# Minibinder variants against a Thermotoga sigma-70 domain protein

The target was an RNA polymerase sigma-70 region 2 domain-containing protein from unclassified Thermotoga.

Target sequence: MKSRTERNELFMKYIPLMRSTASRFWKKYKKKIMSYEDLYQTICYLFLYAYELWDPERGKFGPHLKNVLEYKLKAMMKGEKAPRSKEYPFSFLKPKYTLKEEVG

Starting binder: MKTKEEVLERFKKILSKDLDLGNIISHNLVKVIKKRYPDSSAEEIEIKLNKILERSKKTYEFLGLSDYSFSKQ

The two are predicted to dock like this:
């Protein structure tokens, strides 16, 4: 049965997975990502989302969390539903137009 | 102002008292910010944290997490 204490313990247990996921997506997509810390915060919200959807009778939390992180982040990166007029960009992604950066 | 030791003790207290996950997430995010910006003051880190939390409200809403209260604790 899910409890507040169990949720918090699972968060602490899976910090390495969340950091590993952040590092992989940062390295692959950093041109689109506002900052590493914005990406990591989104991953922490995805933990909470995964925990809310998790049915302990259907499987273990670890594989469930891994699948949610991969699926949701990839969908957000594709951007097929964001940047429409009624949808807003996710907080960890840069605005739709590219900011010009000074080349040193 | 809060010291690194005070922050760590508060984190341990949160874990031992079954407190809101939002506080745990914020503390973990502070550690990430400190690692990426090691020269930042505590005030600068707090400003960065607050900006990230404010930016992320729409993501929070998109994920259907509106029943969680992170900001009014």
């Amino acid at each position: 049965m899910k409890s507040r204490t169990e949720r918090n313990e699972l968060f602490m247990k899976y910090i390495p997975l969340m950091r590993s996921t952040a590092s992989r997506f940062w390295k692959k997509y950093k041109k689109k990502i506002m900052s590493y810390e914005d990406l990591y915060q989104t991953i922490c919200y995805l933990f909470l989302y995964a925990y809310e959807l998790w049915d302990p009778e259907r499987g273990k939390f670890g594989p469930h969390l891994k699948n949610v992180l991969e699926y949701k982040l990839k969908a957000m990166m594709k951007g097929e539903k964001a940047p429409r007029s009624k949808e807003y960009p996710f907080s960890f992604l840069k605005p739709k137009y590219t900011l010009k950066e000074e080349v040193g | 102002m809060k010291t690194k030791e005070e922050v760590l003790e508060r984190f341990k207290k949160i874990l031992s008292k079954d407190l809101d996950l939002g506080n745990i997430i914020s503390h973990n995010l502070v550690k990430v910010i400190k690692k990426r910006y090691p020269d930042s003051s505590a005030e600068e880190i707090e400003i960065k944290l607050n900006k990230i939390l404010e930016r992320s409200k729409k993501t929070y809403e998109f994920l259907g997490l509106s029943d969680y209260s992170f900001s009014k604790q």

All structures and binding changes below were predicted computationally, not measured.

## D18→W, K31→E, S56→L

Under these mutations, interaction with the target was predicted to be strongly disfavoured. No reliable pose emerged. Binder D18 had touched target R4, and K31 had grazed target R19. In helix 3, S56 had hydrogen-bonded to target Y45, which leucine's side chain cannot do.

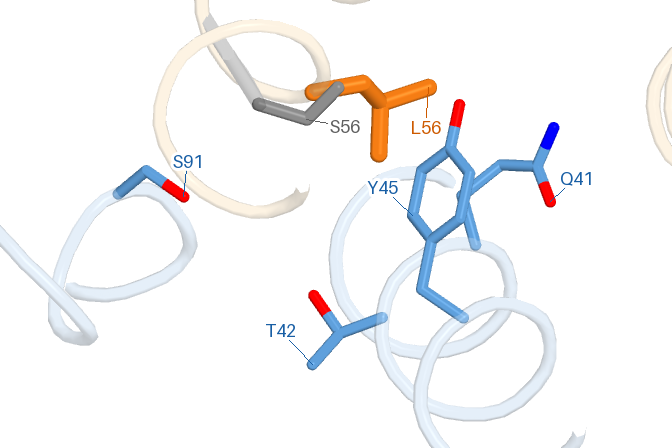
S56→L near target Q41, T42, Y45 and S91, with the old side chain gray, the new one orange and target residues blue. These views use one predicted model apiece and draw its polar contacts as dashes; the text goes by what most predictions agree on, which may be fewer bonds.

## K31→G, S56→H, L63→W

With these mutations in place, the modelled binder underperformed the incumbent, still the starting design. Its placement was uncertain. Binder L63 had nestled against target Y45, L46 and Y49, where tryptophan may have been too bulky, though glycine could also have loosened helix 2.

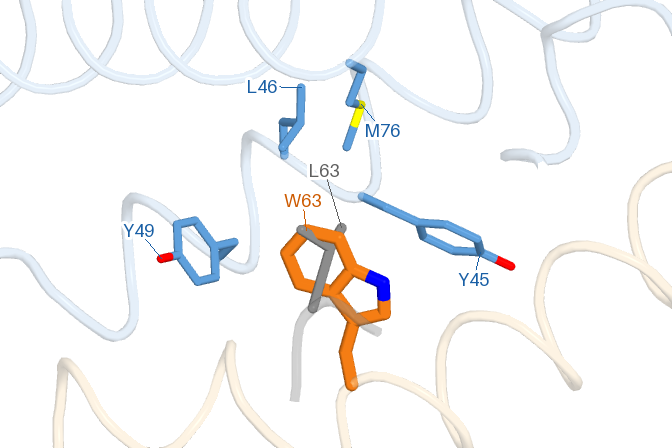
L63→W, overlaid on the earlier pose, near target Y45, L46 and Y49.

## L63→P, L65→G

Under L63→P and L65→G, predicted affinity moved sharply downward. No convincing complex formed. The binder's two leucines had covered target Y45, L46, L48 and Y49; the replacements offered less hydrophobic surface, and proline probably disturbed helix 3.

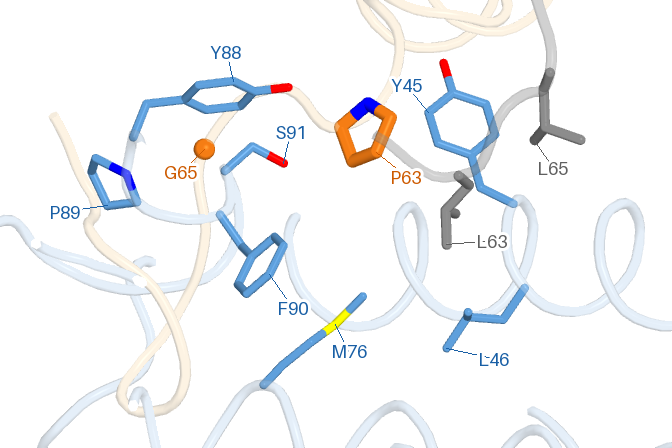
L63→P and L65→G, overlaid on the earlier pose, near target Y45, L46 and F90.

## L19→E, I25→Q

L19→E with I25→Q yielded a binder expected to grip far less firmly than the incumbent. The pose was unresolved. Binder L19 had lacked steady contacts, whereas I25 in helix 2 had rested on target F11 and C44, a nonpolar patch probably ill-suited to glutamine.

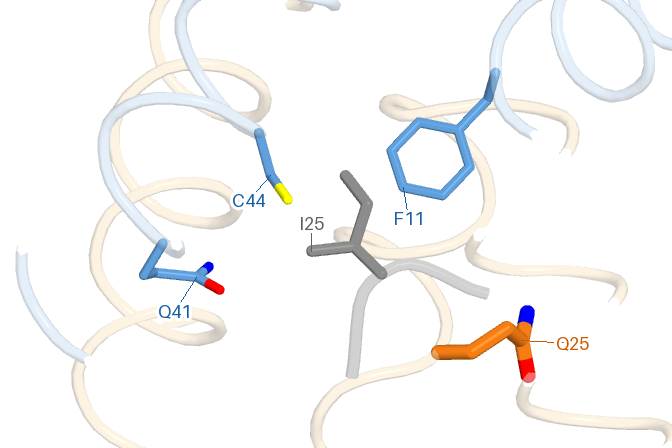
I25→Q, overlaid on the earlier pose, near target F11, Q41 and C44.

## I25→P, Y68→F

The I25→P, Y68→F variant was predicted to bind much less tightly than the incumbent. It docked unreliably. Proline may have distorted the binder's helix 2, while phenylalanine lacked the hydroxyl for a hydrogen bond like that from loop residue Y68 to target E52.

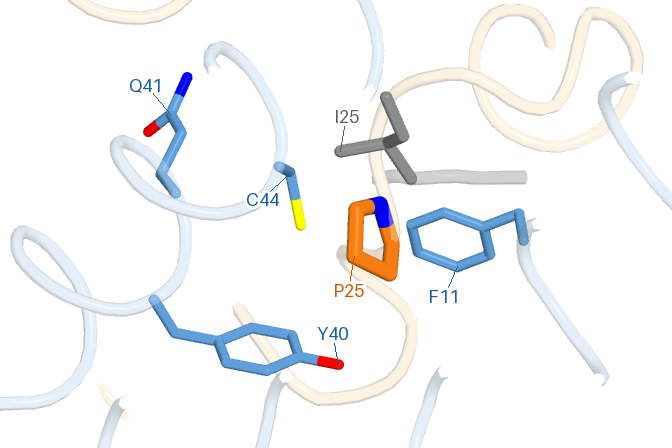
I25→P near target F11, Y40, Q41 and C44.

## T59→I, F70→L

Following T59→I and F70→L, computed affinity decreased relative to the incumbent. Binder position 59 traded hydrogen bonds with target S91 for packing against T42 and Y45, and position 70 lost its faint touch on target Y45. Binder L29, I52 and L65 also shed contacts, suggesting a poorer overall fit.

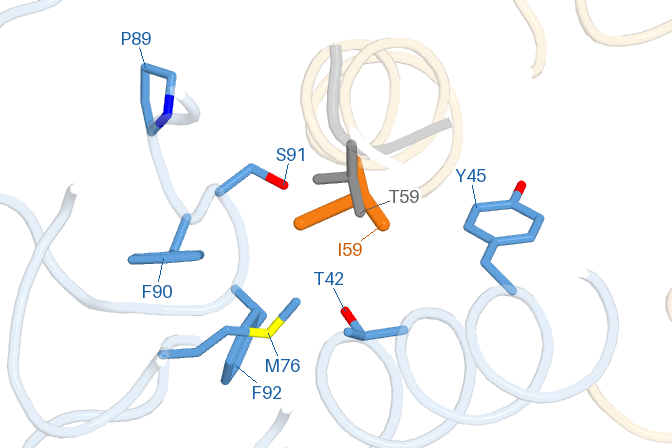
T59→I near target T42, Y45 and S91.

## L53→Q, Y60→Q, Y68→R

Under this variant, predicted interaction was essentially unaffected, and the incumbent stayed. Binder position 53 remained peripheral, while Q60 kept the packing on target Y45 and added a hydrogen bond. That may have offset position 68's lost contacts with target L48 and E52.

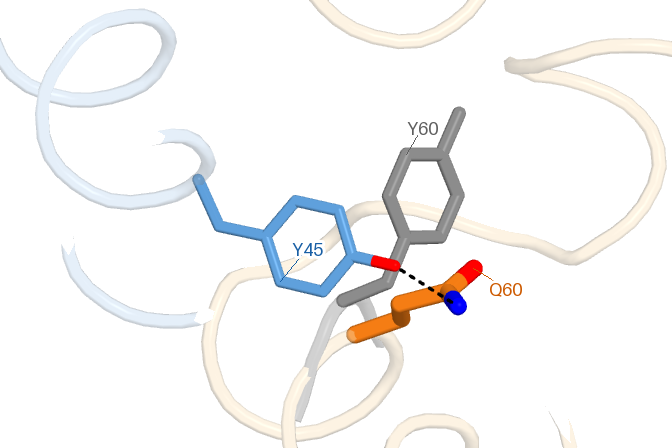
Y60→Q beside target Y45.

## D18→E, Y60→D

With D18→E and Y60→D in place, the binder appeared in the model to fall far behind the incumbent. No pose was trustworthy. The first mutation merely lengthened an acid near target R4; the second, plausibly costlier, put a short, charged side chain where a ring had met target Y45.

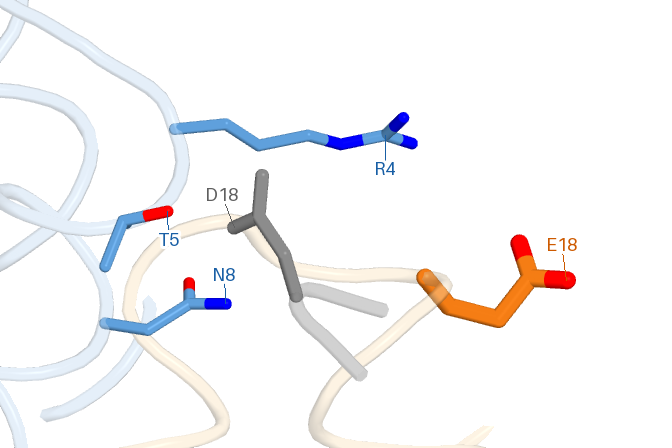
D18→E, overlaid on the earlier pose, near target R4, T5 and N8.

## L21→M, F62→Y

Under L21→M and F62→Y, predicted affinity moved upward, and this variant became the incumbent. Binder M21 preserved contacts with target R7, F11 and L48, while Y62 reached beyond target F90 to K81, A82 and P89. Binder I25 and R55 also gained target L48 and M34, respectively. Broader packing may have helped, though neither mutation was tested alone.

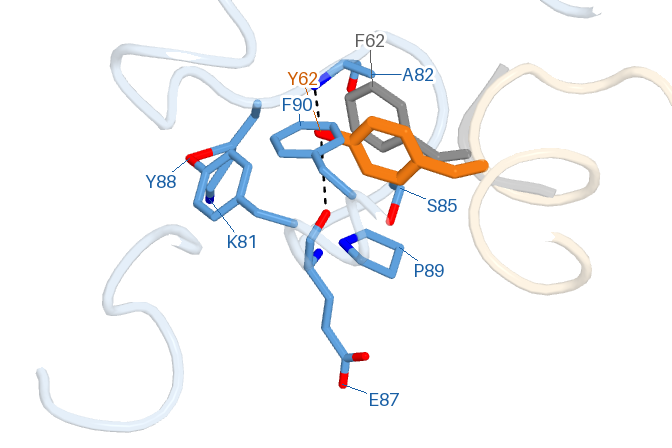
F62→Y near target K81, A82, P89 and F90.

## I25→Q, L65→E, F70→L

These mutations yielded a binder modelled as gripping far less firmly than the incumbent. It had no dependable pose. All three original residues had touched target L48, and placing an amide and an acid against that hydrophobic surface was probably costly.

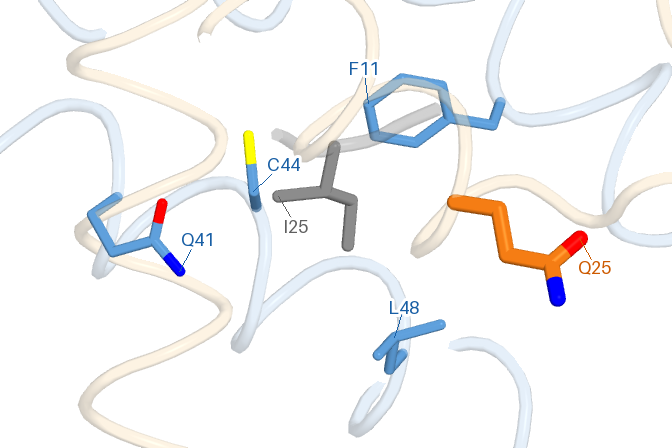
I25→Q, overlaid on the earlier pose, near target F11, C44 and L48.

## R36→L, R55→Y

The R36→L, R55→Y variant was expected to bind much less tightly than the incumbent. Docking was inconclusive. The binder's arginines had formed salt bridges with target E37 and D38, respectively, which neither neutral replacement could supply.

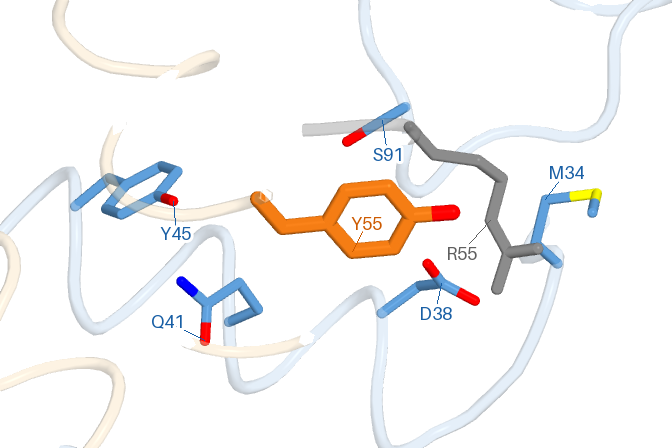
R55→Y, overlaid on the earlier pose, near target M34, D38 and Q41.

## L19→V, N28→F

Following L19→V and N28→F, predicted affinity decreased against the incumbent. Binder position 19 still made no steady contact. In helix 2, F28 abandoned the hydrogen bond and packing with target Y40 for F11, M12 and I15. Binder L29 and F70 lost contacts too, so the ring may have been awkward to accommodate.

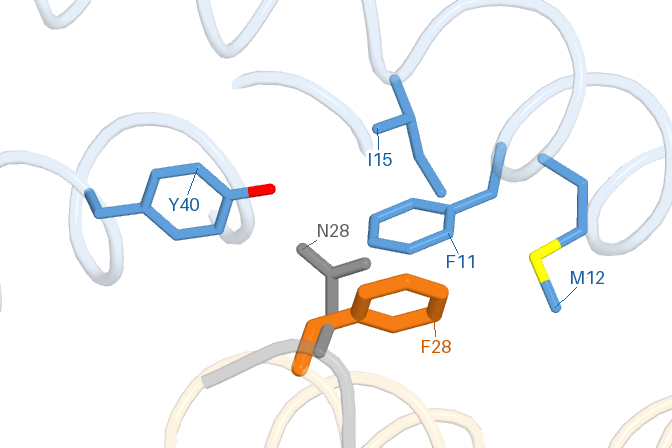
N28→F near target F11, M12, I15 and Y40.

## R55→A, K58→N, Q73→F

Under this variant, modelled interaction was heavily disfavoured. No clear binding arrangement emerged. Binder K58 and Q73 had only brushed the target, making loss of R55's salt bridge to target D38 and packing on M34 the likelier cause.

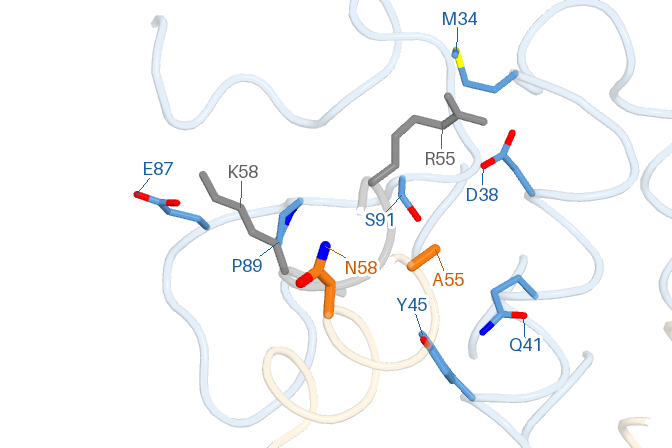
R55→A and K58→N, overlaid on the earlier pose, near target M34, D38, E87 and P89.

## N28→D, I52→M

With N28→D and I52→M in place, the binder was predicted to outbind the incumbent, and replaced it. Binder D28 retained the hydrogen bond to target Y40, adding packing on I15 and a salt bridge to R19. In helix 3, M52 kept target E37 and Q41, adding D38 and a backbone hydrogen bond to Q41. Either mutation could have contributed.

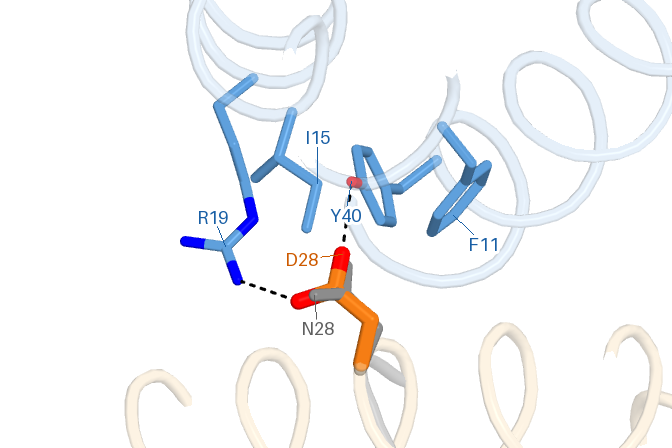
N28→D near target I15, R19 and Y40.

## S56→N, K58→E

Under S56→N and K58→E, computed affinity moved steeply downward. Binder N56 hydrogen-bonded to target Q41 instead of Y45, and E58 picked up target A82. Binder T59 lost its bond to target S91's backbone, while R55 gained one with S91. These exchanges did not clearly explain so large a drop.

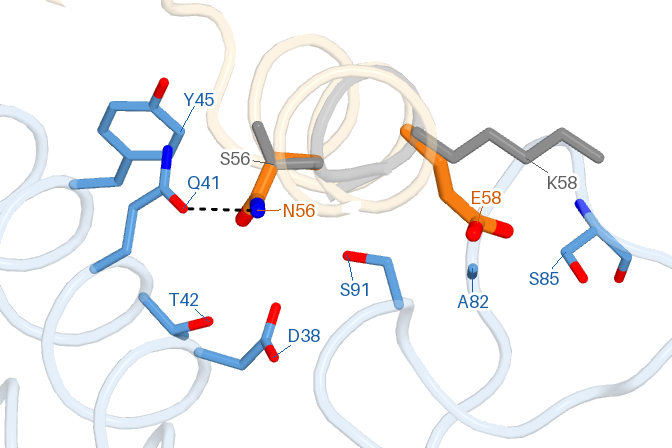
S56→N and K58→E near target Q41, Y45, A82 and S91.

## L63→H, K72→E

L63→H with K72→E yielded a binder predicted to grip much less firmly than the incumbent. Position 72 stayed off the interface, but the pose shifted: binder H63 met target F90 instead of Y45, L46 and Y49, and binder Y62 lost F90. Polar histidine apparently suited leucine's hydrophobic site poorly.

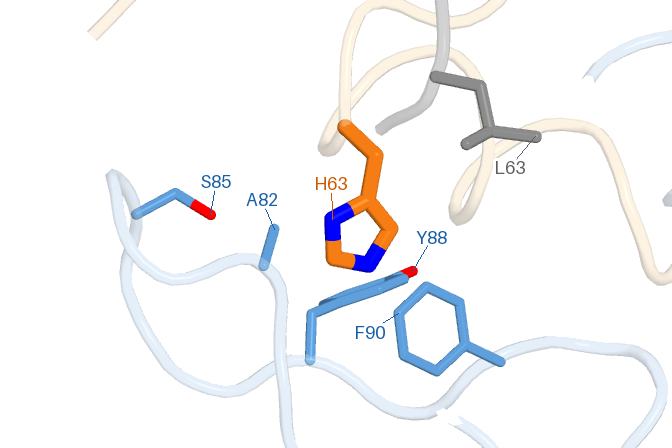
L63→H, with the old binder overlaid on the new pose, near target A82, Y88 and F90.

## K17→D, D28→M

The K17→D, D28→M variant was expected to bind about as well as the incumbent, which was retained. Binder position 17 made no steady contact. M28 gave up target R19 and Y40 but lay against F11 and I15. That packing and new links elsewhere, including binder D20's salt bridge to target R4, may have compensated.

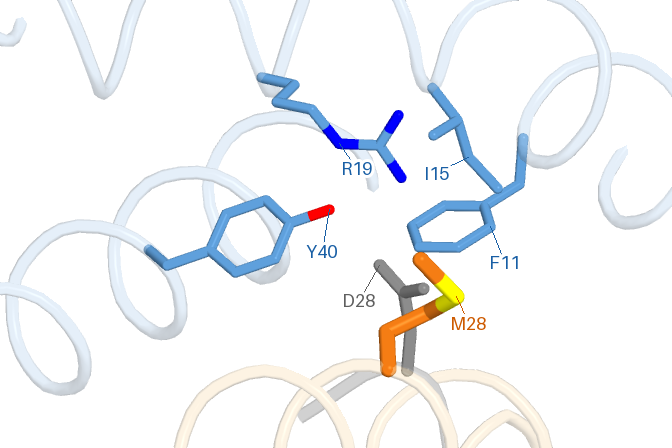
D28→M near target F11, I15, R19 and Y40.

## L29→A, I33→M

Following L29→A and I33→M, modelled affinity decreased greatly against the incumbent. Binder A29 scarcely reached target Q41, which leucine had pressed against, while M33 made fuller contact with target E37. Lost bulk at 29 may have loosened helix 2's fit.

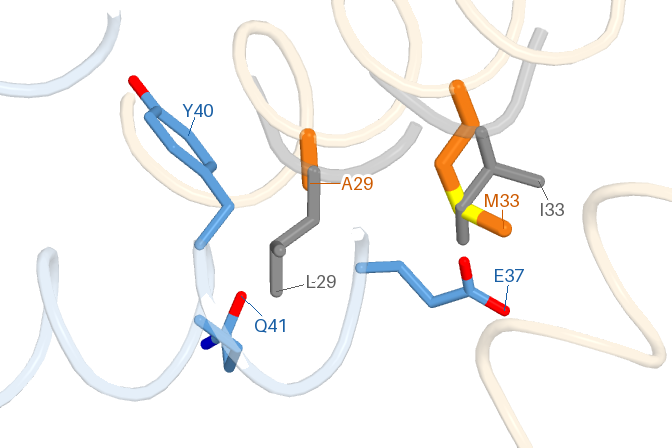
L29→A and I33→M near target E37, Y40 and Q41.

## N23→D, Y60→L, F70→L

Under these mutations, interaction was predicted to be favoured, and this variant became the incumbent. Binder L60 still leaned on target Y45; positions 23 and 70 had no steady contacts before or after. Binder D20 gained a salt bridge to target R4, and I25 and R55 gained packing on target Y45 and D38, respectively, while M21, M52 and T59 each lost a contact. The benefit may have been indirect.

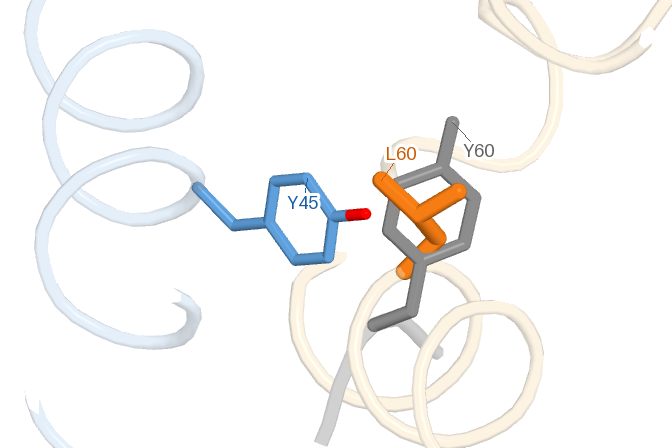
Y60→L beside target Y45.

## The final design

The best design carried L21→M, N23→D, N28→D, I52→M, Y60→L, F62→Y and F70→L. Its interface was confidently modelled, and its predicted binding far exceeded the starting design's.

Final binder: MKTKEEVLERFKKILSKDLDMGDIISHDLVKVIKKRYPDSSAEEIEIKLNKMLERSKKTLEYLGLSDYSLSKQ

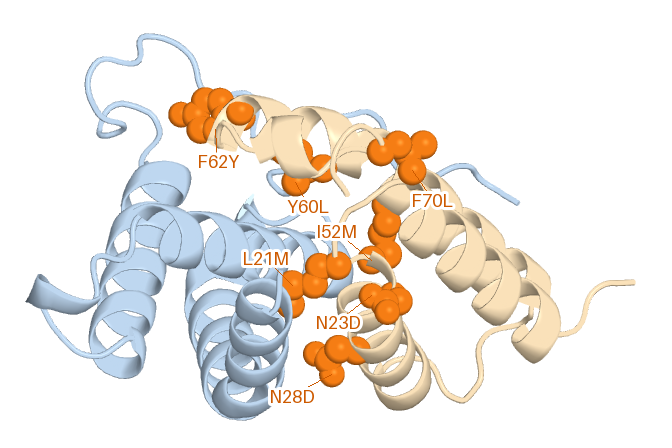
The final complex, with the target pale blue, the binder pale orange and mutated side chains as orange spheres.

## What the target wanted

The predictions favoured hydrophobic side chains at binder positions 21, 25, 63 and 65, covering target F11, C44, Y45, L46, L48 and Y49. They also favoured leucine at 29 against target Q41 and tyrosine at 62 against target P89 and F90. Binder position 60 accepted tyrosine, glutamine or leucine beside target Y45.

Preferred polar partners were binder S56 for target Y45, R55 for target D38, and D20 for target R4 and R7. Binder D28 complemented target R19 and Y40, although methionine was tolerated, and M52 fitted along target E37 and Q41.

The predictions argued against polar residues or proline at binder 25 and 63, tryptophan at 63, glycine or glutamate at 65, aspartate at 60, shrinking L29, and replacing R55 or S56. Every variant combined mutations, so these position-level preferences remained inferences.